# A minibinder on a MurR/RpiR family regulator: what the interface asks for

The binder covers a basic surface: a target helix studded with arginines, next to an exposed phenylalanine on a neighboring helix. The target is a MurR/RpiR family transcriptional regulator from the Rhizobium/Agrobacterium group, and the sequence below may be only one domain of it. Proteins of this family typically bind DNA through a helix-turn-helix domain.

Target sequence: MEAKAEVQKPKTVLDLESMLAVQGVTLSFRQERVARFAVAYPEIVAFGTANSLAVRCSVTQSTVVRLAISLGFESYREFRRVFRQHVKVNATYR

Starting binder, 94 residues: SDDDDKRPVPVYVELEKDDDGKVEPIFVGFKDKDSAEKYDAKIDVDYDEDTKTATVTLTLVNKKTGKKKGEKTVTVTVDPEEDDGTADQEFIIN

Structure prediction before any mutation:
Amino acid sequence: MEAKAEVQKPKTVLDLESMLAVQGVTLSFRQERVARFAVAYPEIVAFGTANSLAVRCSVTQSTVVRLAISLGFESYREFRRVFRQHVKVNATYR
Amino acid sequence: SDDDDKRPVPVYVELEKDDDGKVEPIFVGFKDKDSAEKYDAKIDVDYDEDTKTATVTLTLVNKKTGKKKGEKTVTVTVDPEEDDGTADQEFIIN
């Protein structure tokens, strides 16, 4: 019997942080490193690319993309959107 | 508050074509925290459905004085069949 992940993809940075605090998401060691870095420095994710995040975390770009997929996102861009919403509070467009 | 500040200000914009056919910014962010505290970003978008091109003008205005720091206009392709009708654009405002 396979364990089913019941956690929905995170909608906020705080959701992601909570997911990492509990055993509900199967991540590799390197994927977890990226996820914890992203929670700690959401602005770096918001203003960067999959490659720039990979460089900051000393992993490959494919590891970063696979992290996004493992968390239930359809793409890295969708994953990045969570962090962009997190930093958006100070740049309101009418 | 120094209106003579000549430092370039990077501003990141993500555009999205909505269901009404309008193209609007869904993310506007300053990479630099001092700039985020100092300036408001004003964005005007004129979208041409035939060419799938947005003409985007971004103006930075000092929050305290109301004076214009700078302005830049670029063209960006926003194709509804690509990236869910979204596009990323960086502006460097001098």
């Amino acid at each position: 019997m396979e364990a089913k992940a019941e956690v929905q993809k995170p909608k906020t940075v705080l959701d992601l942080e909570s997911m990492l605090a509990v055993q509900g998401v199967t991540l590799s060691f390197r994927q977890e490193r990226v996820a914890r870095f992203a929670v700690a420095y959401p602005e770096i994710v918001a203003f960067g690319t999959a490659n720039s995040l990979a460089v900051r975390c000393s992993v490959t770009q494919s590891t970063v993309v696979r992290l996004a997929i493992s968390l239930g996102f359809e793409s890295y861009r969708e994953f990045r959107r969570v962090f962009r919403q997190h930093v958006k509070v100070n740049a309101t467009y009418r | 508050s120094d209106d003579d500040d000549k430092r370039p200000v990077p501003v990141y914009v993500e555009l999205e074509k909505d269901d009404d056919g309008k193209v609007e910014p869904i993310f506007v962010g300053f990479k630099d925290k001092d700039s985020a505290e100092k300036y408001d970003a004003k964005i005007d978008v004129d979208y041409d459905e035939d060419t799938k091109t947005a003409t985007v003008t971004l103006t930075l205005v000092n929050k305290k004085t109301g004076k214009k720091k700078g302005e830049k206009t670029v063209t960006v392709t926003v194709d509804p069949e690509e990236d869910d009708g979204t596009a990323d654009q960086e502006f460097i405002i001098n």

In the starting complex, the binder's Tyr12, Phe27 and Lys31 pack on the target's Phe47, and Phe27 also reaches Arg84. Two acidic binder residues face the arginine helix: Glu14 forms salt bridges with Arg81 and Arg84, and Asp88 with Arg80 and Arg84. Structures and binding effects alike are computed here; none has been measured.

Each mutant is built on the best design so far, the incumbent, and replaces it only if it is predicted to bind better.

## 1. Phenylalanine 27 to isoleucine, aspartate 84 to glutamate

Phe27, on the binder's second strand, packs on the target's Phe47 and Arg84. Asp84 sits in a loop with no steady target contact. The predicted effect of this pair of edits on binding is unfavorable, and the incumbent stays. The mutant's modelled complex is too uncertain to assign new contacts. One likely factor is that isoleucine lacks the aromatic ring that phenylalanine offers Phe47, though the two edits are not separated.

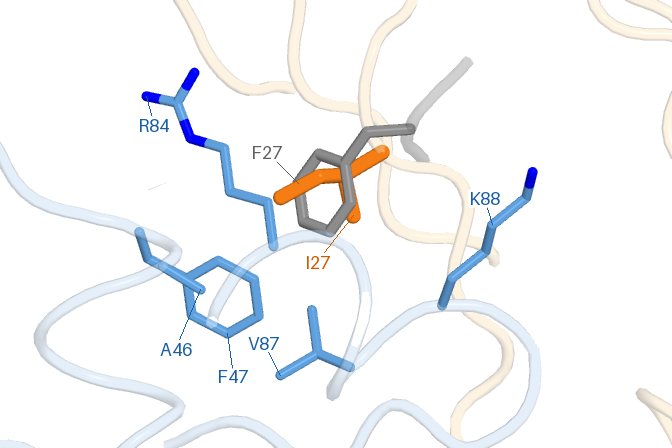
Phenylalanine 27 to isoleucine, with the old side chain in gray, the new one in orange and target residues, including Phe47 and Arg84, in blue. Here and below, any dashes link polar atoms that lie close in one sampled model; some don't hold up in repeat predictions, and the text doesn't count them.

## 2. Tyrosine 12 to histidine, proline 25 to methionine

Tyr12, on the first strand, packs on the target's Phe47. Pro25, at the second strand, has no lasting contact with the target. Placed in the incumbent, these edits are predicted to shift binding unfavorably, so neither is kept. No reliable placement emerges for the mutant, and the contacts do not show which edit does the harm.

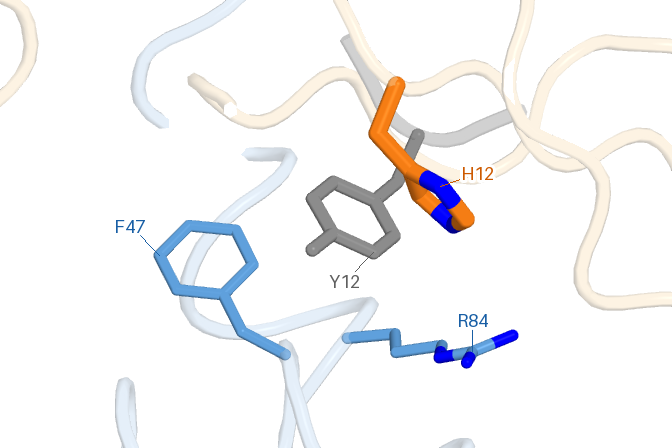
Tyrosine 12 to histidine, drawn with the target's Phe47 and Arg84.

## 3. Aspartate 88 to glycine

Asp88, on the sixth strand, forms salt bridges with the target's Arg80 and Arg84. Swapping in glycine is predicted to leave a weaker binder of the target, and the incumbent stands. The mutant's interface cannot be read with confidence. Since glycine has no side chain, let alone a charged one, the loss of both salt bridges is the probable reason.

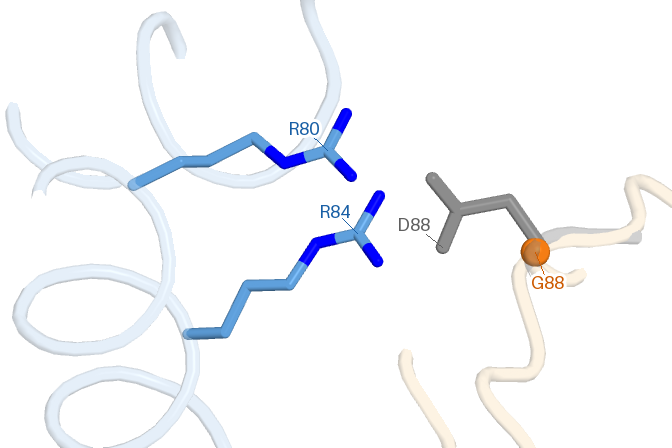
Aspartate 88 to glycine, with the mutant laid onto the earlier design's pose beside the target's Arg80 and Arg84.

## 4. Tyrosine 12 to aspartate, lysine 31 to leucine

Tyr12 on the first strand and Lys31 in a loop both pack on the target's Phe47. The predicted effect of changing them together is unfavorable, and both edits are dropped. The model gives no trustworthy new contacts. A small, charged aspartate probably suits the face of Phe47 poorly, but the share due to leucine 31 is unknown.

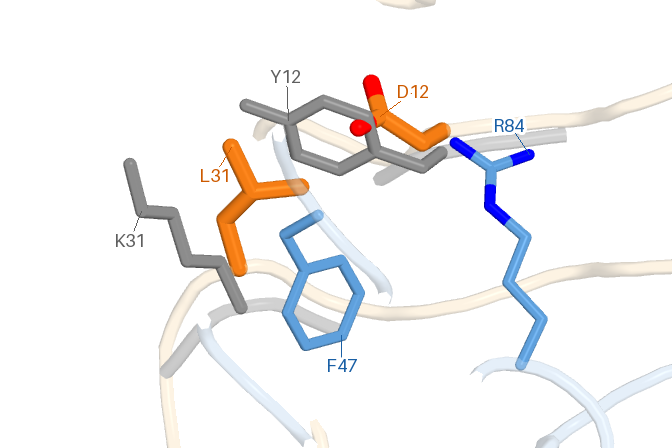
Tyrosine 12 to aspartate and lysine 31 to leucine, drawn with the target's Phe47 and Arg84.

## 5. Glutamate 14 to leucine

Glu14, on the first strand, forms salt bridges with the target's Arg81 and Arg84. Placed in the incumbent, leucine is predicted to shift binding unfavorably, and glutamate stays. The mutant's pose is not well determined. Leucine carries no charge, so it likely leaves the arginines without their partner.

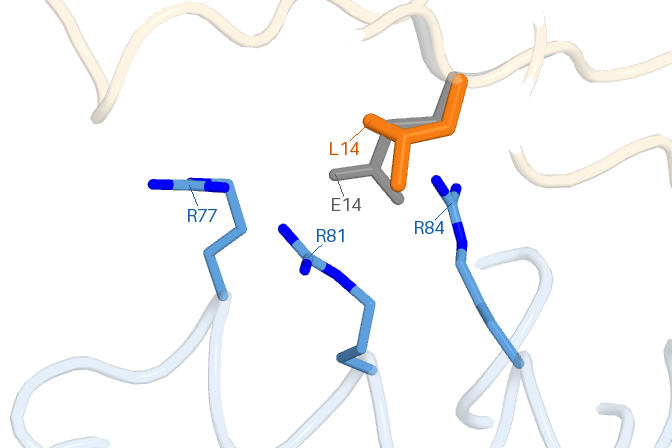
Glutamate 14 to leucine, with the mutant laid onto the earlier design's pose near the target's Arg77, Arg81 and Arg84.

## 6. Phenylalanine 27 to methionine, valine 28 to leucine

Phe27 packs on the target's Phe47 and Arg84; its strand neighbor Val28 makes no steady contact. Swapping in both residues is predicted to leave a weaker binder, and the incumbent is unchanged. Where the mutant's side chains settle is unclear. Methionine is greasy but not aromatic, which may matter opposite Phe47, although leucine 28 could also contribute.

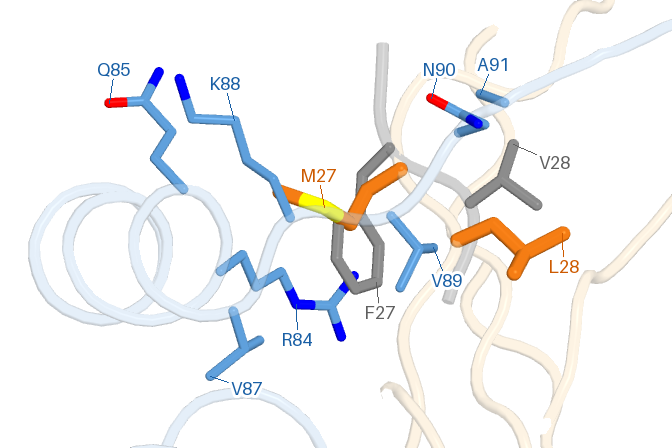
Phenylalanine 27 to methionine and valine 28 to leucine, drawn with target residues from Arg84 to Ala91.

## 7. Proline 25 to isoleucine, phenylalanine 27 to alanine

Both residues lie on the second strand. Pro25 has no steady target contact, while Phe27 packs on the target's Phe47 and Arg84. The predicted effect on binding is unfavorable, and neither edit is carried forward. The modelled interface is again unresolved. Alanine is probably too small to fill the place of the phenylalanine ring, but isoleucine 25 is not tested apart from it.

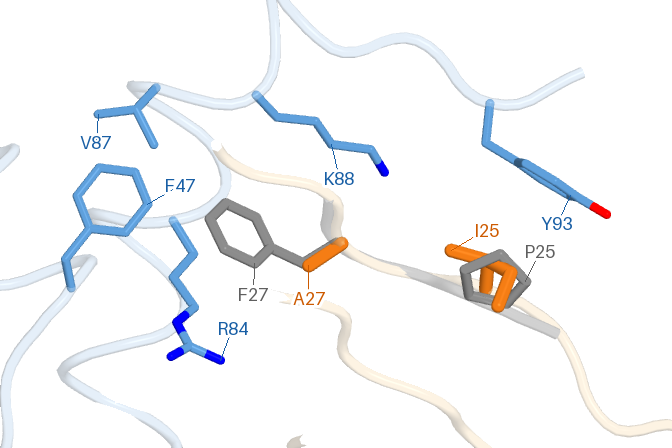
Phenylalanine 27 to alanine and proline 25 to isoleucine, with the mutant laid onto the earlier design's pose near the target's Phe47, Arg84 and Tyr93.

## 8. Aspartate 84 to glycine, aspartate 88 to threonine

Asp84, in its loop, has no steady target contact; Asp88 forms salt bridges with the target's Arg80 and Arg84. With both edits placed in the incumbent, binding is predicted to shift unfavorably, and both are set aside. The mutant's contacts remain undefined. Threonine is polar but uncharged, so it cannot replace the salt bridges, a likely part of the cost.

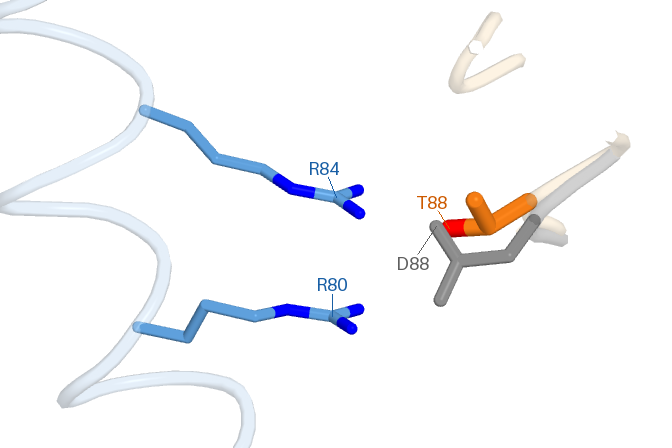
Aspartate 88 to threonine, with the mutant laid onto the earlier design's pose beside the target's Arg80 and Arg84.

## 9. Phenylalanine 27 to alanine, aspartate 88 to tyrosine

Here the two edits hit both halves of the interface: Phe27 packs on the target's Phe47 and Arg84, and Asp88 forms salt bridges with Arg80 and Arg84. Swapping in the pair is predicted to leave a weaker binder, and the incumbent holds. No dependable pose is available. The mutant gives up both a large aromatic ring and a negative charge, and either loss could be responsible.

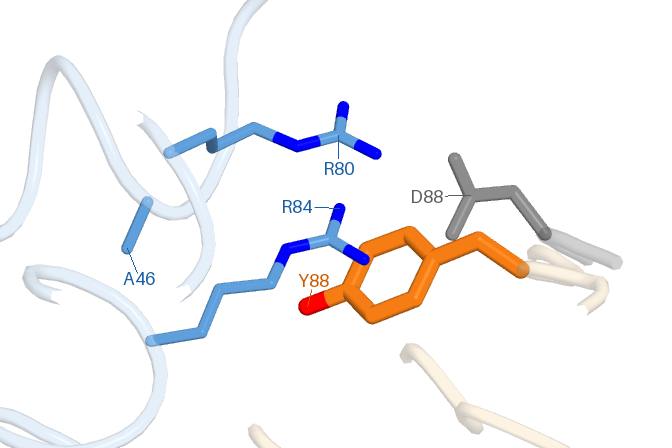
Aspartate 88 to tyrosine, with the mutant laid onto the earlier design's pose near the target's Ala46, Arg80 and Arg84.

## 10. Phenylalanine 27 to tryptophan

Phe27 packs on the target's Phe47 and Arg84. The predicted effect of this single edit is favorable, and tryptophan 27 joins the incumbent. It packs on Ala46 as well as Phe47 and Arg84, and its side chain hydrogen-bonds to the backbone of Arg84. The pose shifts too: the binder's Ala41 and Ile43 gain backbone hydrogen bonds with Thr92 and Arg94, and Asp83 packs on Arg77. A larger aromatic side chain that can also hydrogen-bond is the likely advantage.

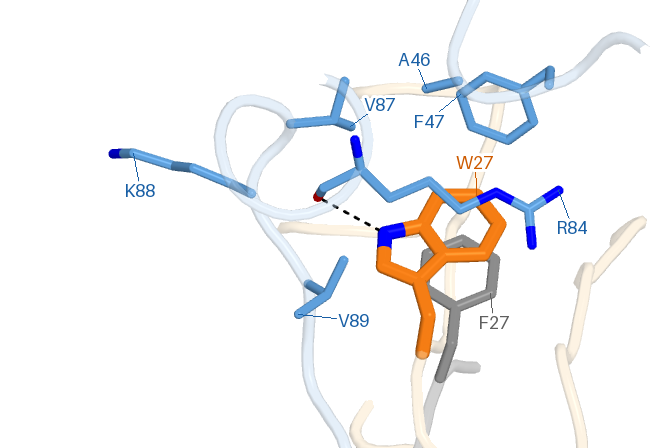
Phenylalanine 27 to tryptophan, drawn with target residues including Ala46, Phe47 and Arg84.

## 11. Tryptophan 27 to alanine, valine 28 to methionine

Trp27 now packs on the target's Ala46, Phe47 and Arg84 and hydrogen-bonds to the backbone of Arg84. Val28 packs on Ala91. Placed in the incumbent, these edits are predicted to shift binding strongly in the unfavorable direction, and both are rejected. The mutant has no clear binding pose. Alanine can neither cover that area nor make the side-chain hydrogen bond, which probably accounts for some of the drop.

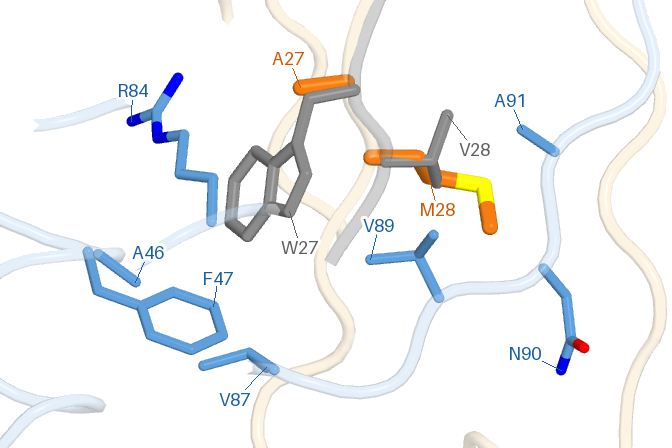
Tryptophan 27 to alanine and valine 28 to methionine, with the mutant laid onto the earlier design's pose near the target's Phe47, Arg84 and Ala91.

## 12. Lysine 31 to isoleucine, aspartate 88 to serine

Lys31 packs on the target's Phe47, and Asp88 now forms salt bridges with Arg77, Arg80 and Arg84. Swapping in both residues is predicted to leave a far weaker binder, so the incumbent remains. The new contacts cannot be assigned. Serine has no charge to offer three arginines, a plausible main cost, with isoleucine 31 an unresolved second factor.

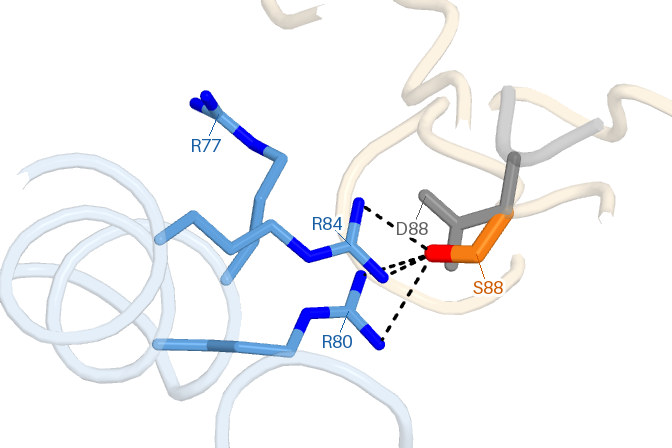
Aspartate 88 to serine, drawn with the target's Arg77, Arg80 and Arg84.

## 13. Tyrosine 12 to glutamine, alanine 41 to aspartate

Tyr12 packs on the target's Phe47. Ala41, on the third strand, shares a backbone hydrogen bond with Thr92. The predicted effect of the pair is favorable, and both edits enter the incumbent. Gln12 still packs on Phe47, while Asp41 exchanges the backbone bond for a salt bridge with Arg94. As the pose shifts, Trp27 adds packing on Ala91 and Tyr93, and Ile26 gains a backbone hydrogen bond with Arg94; Pro25, Val28 and Ile43 each lose a contact. The new opposite-charge pairing probably helps, but the edits are not separated.

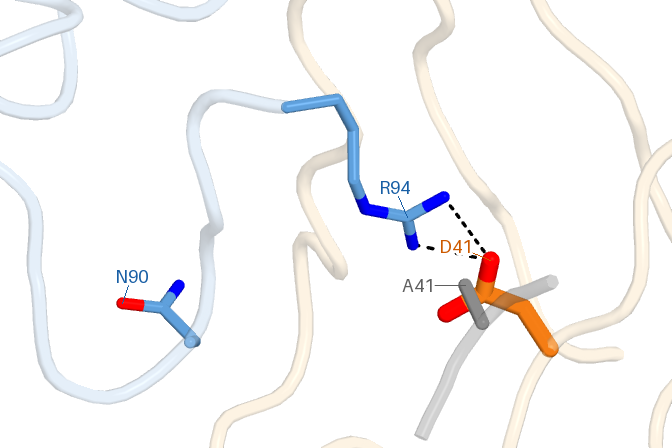
Alanine 41 to aspartate, drawn with the target's Asn90 and Arg94.

## 14. Isoleucine 26 to aspartate, phenylalanine 30 to glutamate

Both residues sit on the second strand and hold the target through their backbones, Ile26 at Arg94 and Phe30 at Asn90. With these edits placed in the incumbent, binding is predicted to shift very unfavorably, and neither is kept. Asp26 does gain salt bridges with Arg77 and Arg81, and Glu30's backbone bonds to Tyr93. But the pose moves, and Trp27 loses Ala46, Ala91 and Tyr93. The new charge pairs apparently do not repay that lost packing.

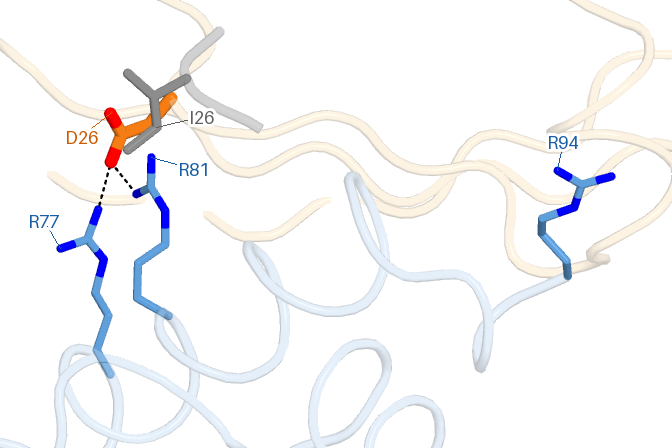
Isoleucine 26 to aspartate, drawn with the target's Arg77, Arg81 and Arg94.

## 15. Glycine 29 to valine, aspartate 84 to asparagine

Gly29, on the second strand, only brushes the target's Phe47, Asn90 and Ala91; Asp84 has no steady contact. Swapping in both residues is predicted to leave a far weaker binder, and the incumbent stays. Val29 packs on Phe47, Asn84 touches nothing lasting, and the binder sits differently on the target. The bulk of valine where glycine had no side chain may force that change.

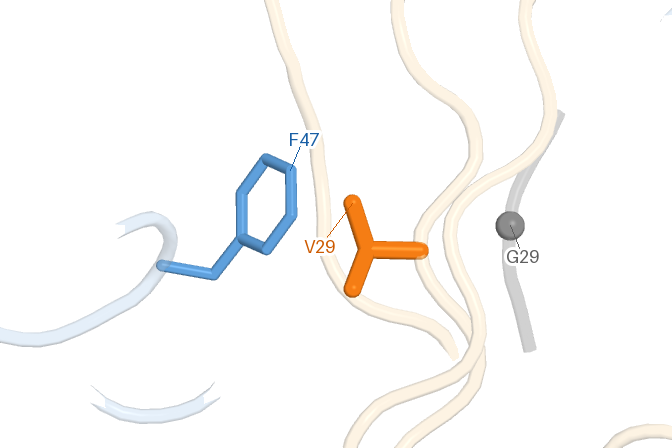
Glycine 29 to valine, with the old binder laid onto the new pose near the target's Phe47.

## 16. Alanine 36 to proline

Ala36, on the binder's helix, packs on the target's Asn90. The predicted effect of proline here is unfavorable, and alanine is retained. Pro36 has no steady target contact, Lys33 no longer packs on Asn90, and Phe30 loses one of its backbone hydrogen bonds to that residue. Proline commonly disturbs helices, which could explain losses beyond the edited position.

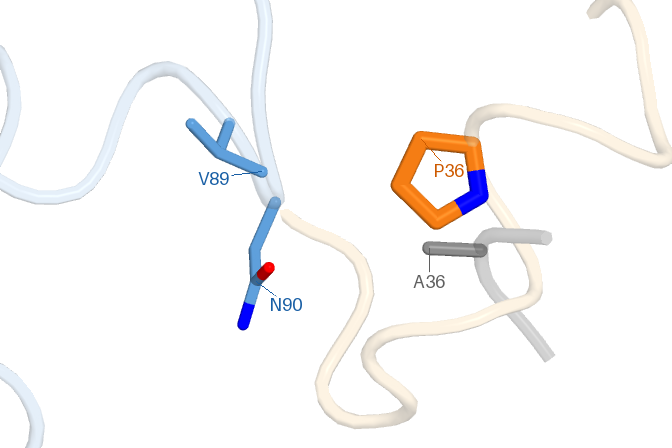
Alanine 36 to proline, drawn with the target's Val89 and Asn90.

## 17. Proline 10 to serine, glutamate 24 to lysine

Pro10, on the first strand, and Glu24, on the second, have no steady contact with the target. Placed in the incumbent, the two edits are predicted to shift binding favorably, and both are carried forward. Neither Ser10 nor Lys24 touches the target steadily, so the contacts do not explain the gain.

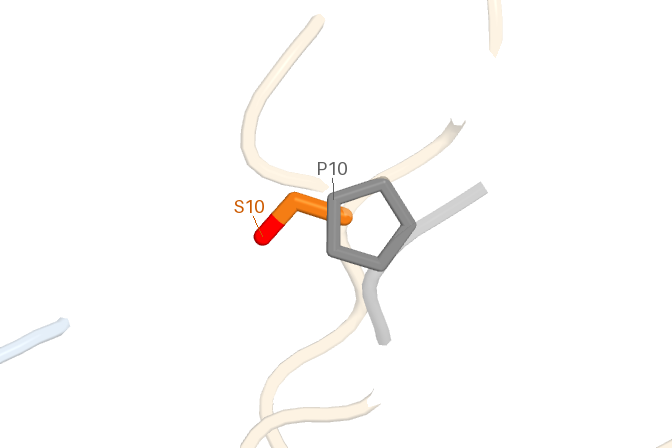
Proline 10 to serine, where no target residue is close enough to be drawn.

## 18. Glutamate 14 to aspartate, glycine 29 to glutamine

Glu14 now forms salt bridges with the target's Arg77, Arg80 and Arg84, and Gly29 lies lightly against Phe47, Asn90 and Ala91. Swapping in both residues is predicted to leave a far weaker binder, and both edits are discarded. The mutant's pose is not reliable. Aspartate keeps the charge but is shorter, so it may reach the arginines less well; glutamine's added bulk at 29 could equally be at fault.

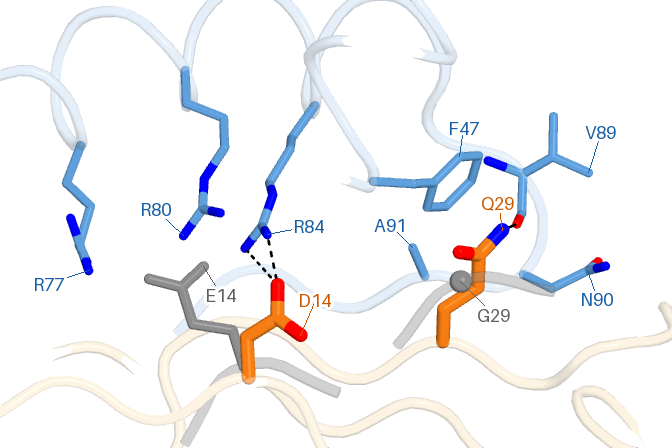
Glutamate 14 to aspartate and glycine 29 to glutamine, drawn with target residues including Phe47, Arg80, Arg84 and Asn90.

## The final design

The best design is the mutant from trial 17, which combines tryptophan 27, glutamine 12, aspartate 41, serine 10 and lysine 24. It is predicted to bind far better than the starting design, through a confidently modelled interface.

Final binder: SDDDDKRPVSVQVELEKDDDGKVKPIWVGFKDKDSAEKYDDKIDVDYDEDTKTATVTLTLVNKKTGKKKGEKTVTVTVDPEEDDGTADQEFIIN

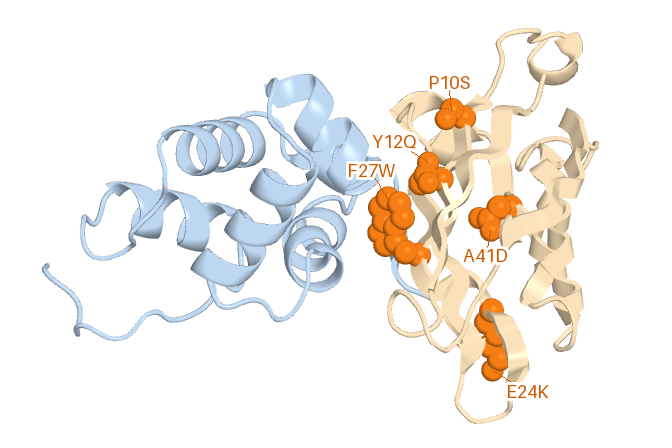
The whole final complex, with the target in pale blue, the binder in pale orange and the side chains that differ from the start as orange spheres.

## What this target wants from a binder

The predictions favor a large aromatic side chain at binder position 27, in the pocket formed by the target's Ala46, Phe47, Arg84, Ala91 and Tyr93. Tryptophan improves on phenylalanine by itself. Isoleucine, methionine and alanine all do worse, though always alongside another edit.

They also favor acidic residues facing the arginines. At position 88, glycine alone is unfavorable, and threonine, tyrosine and serine do no better in company, so aspartate is worth keeping. At position 14, glutamate beats leucine outright; aspartate also falls short, but only in a double mutant. Aspartate 41 adds a salt bridge with Arg94, and its gain is shared with glutamine 12. That glutamine shows position 12 can pack on Phe47 without an aromatic ring, while histidine and aspartate there come with losses.

The second strand does much of its work through its backbone: residues 26, 28 and 30 bond to Arg94, Thr92 and Asn90. The predictions caution against acidic residues at 26 and 30, even when they find new arginines, and against added bulk at glycine 29, though no trial isolates these edits. On the helix, Lys33 pairs with Glu43 and Ala36 packs on Asn90, where proline is best avoided. Finally, serine 10 and lysine 24 are a reminder that a predicted gain can come from positions that never touch the target, for reasons the contacts leave open.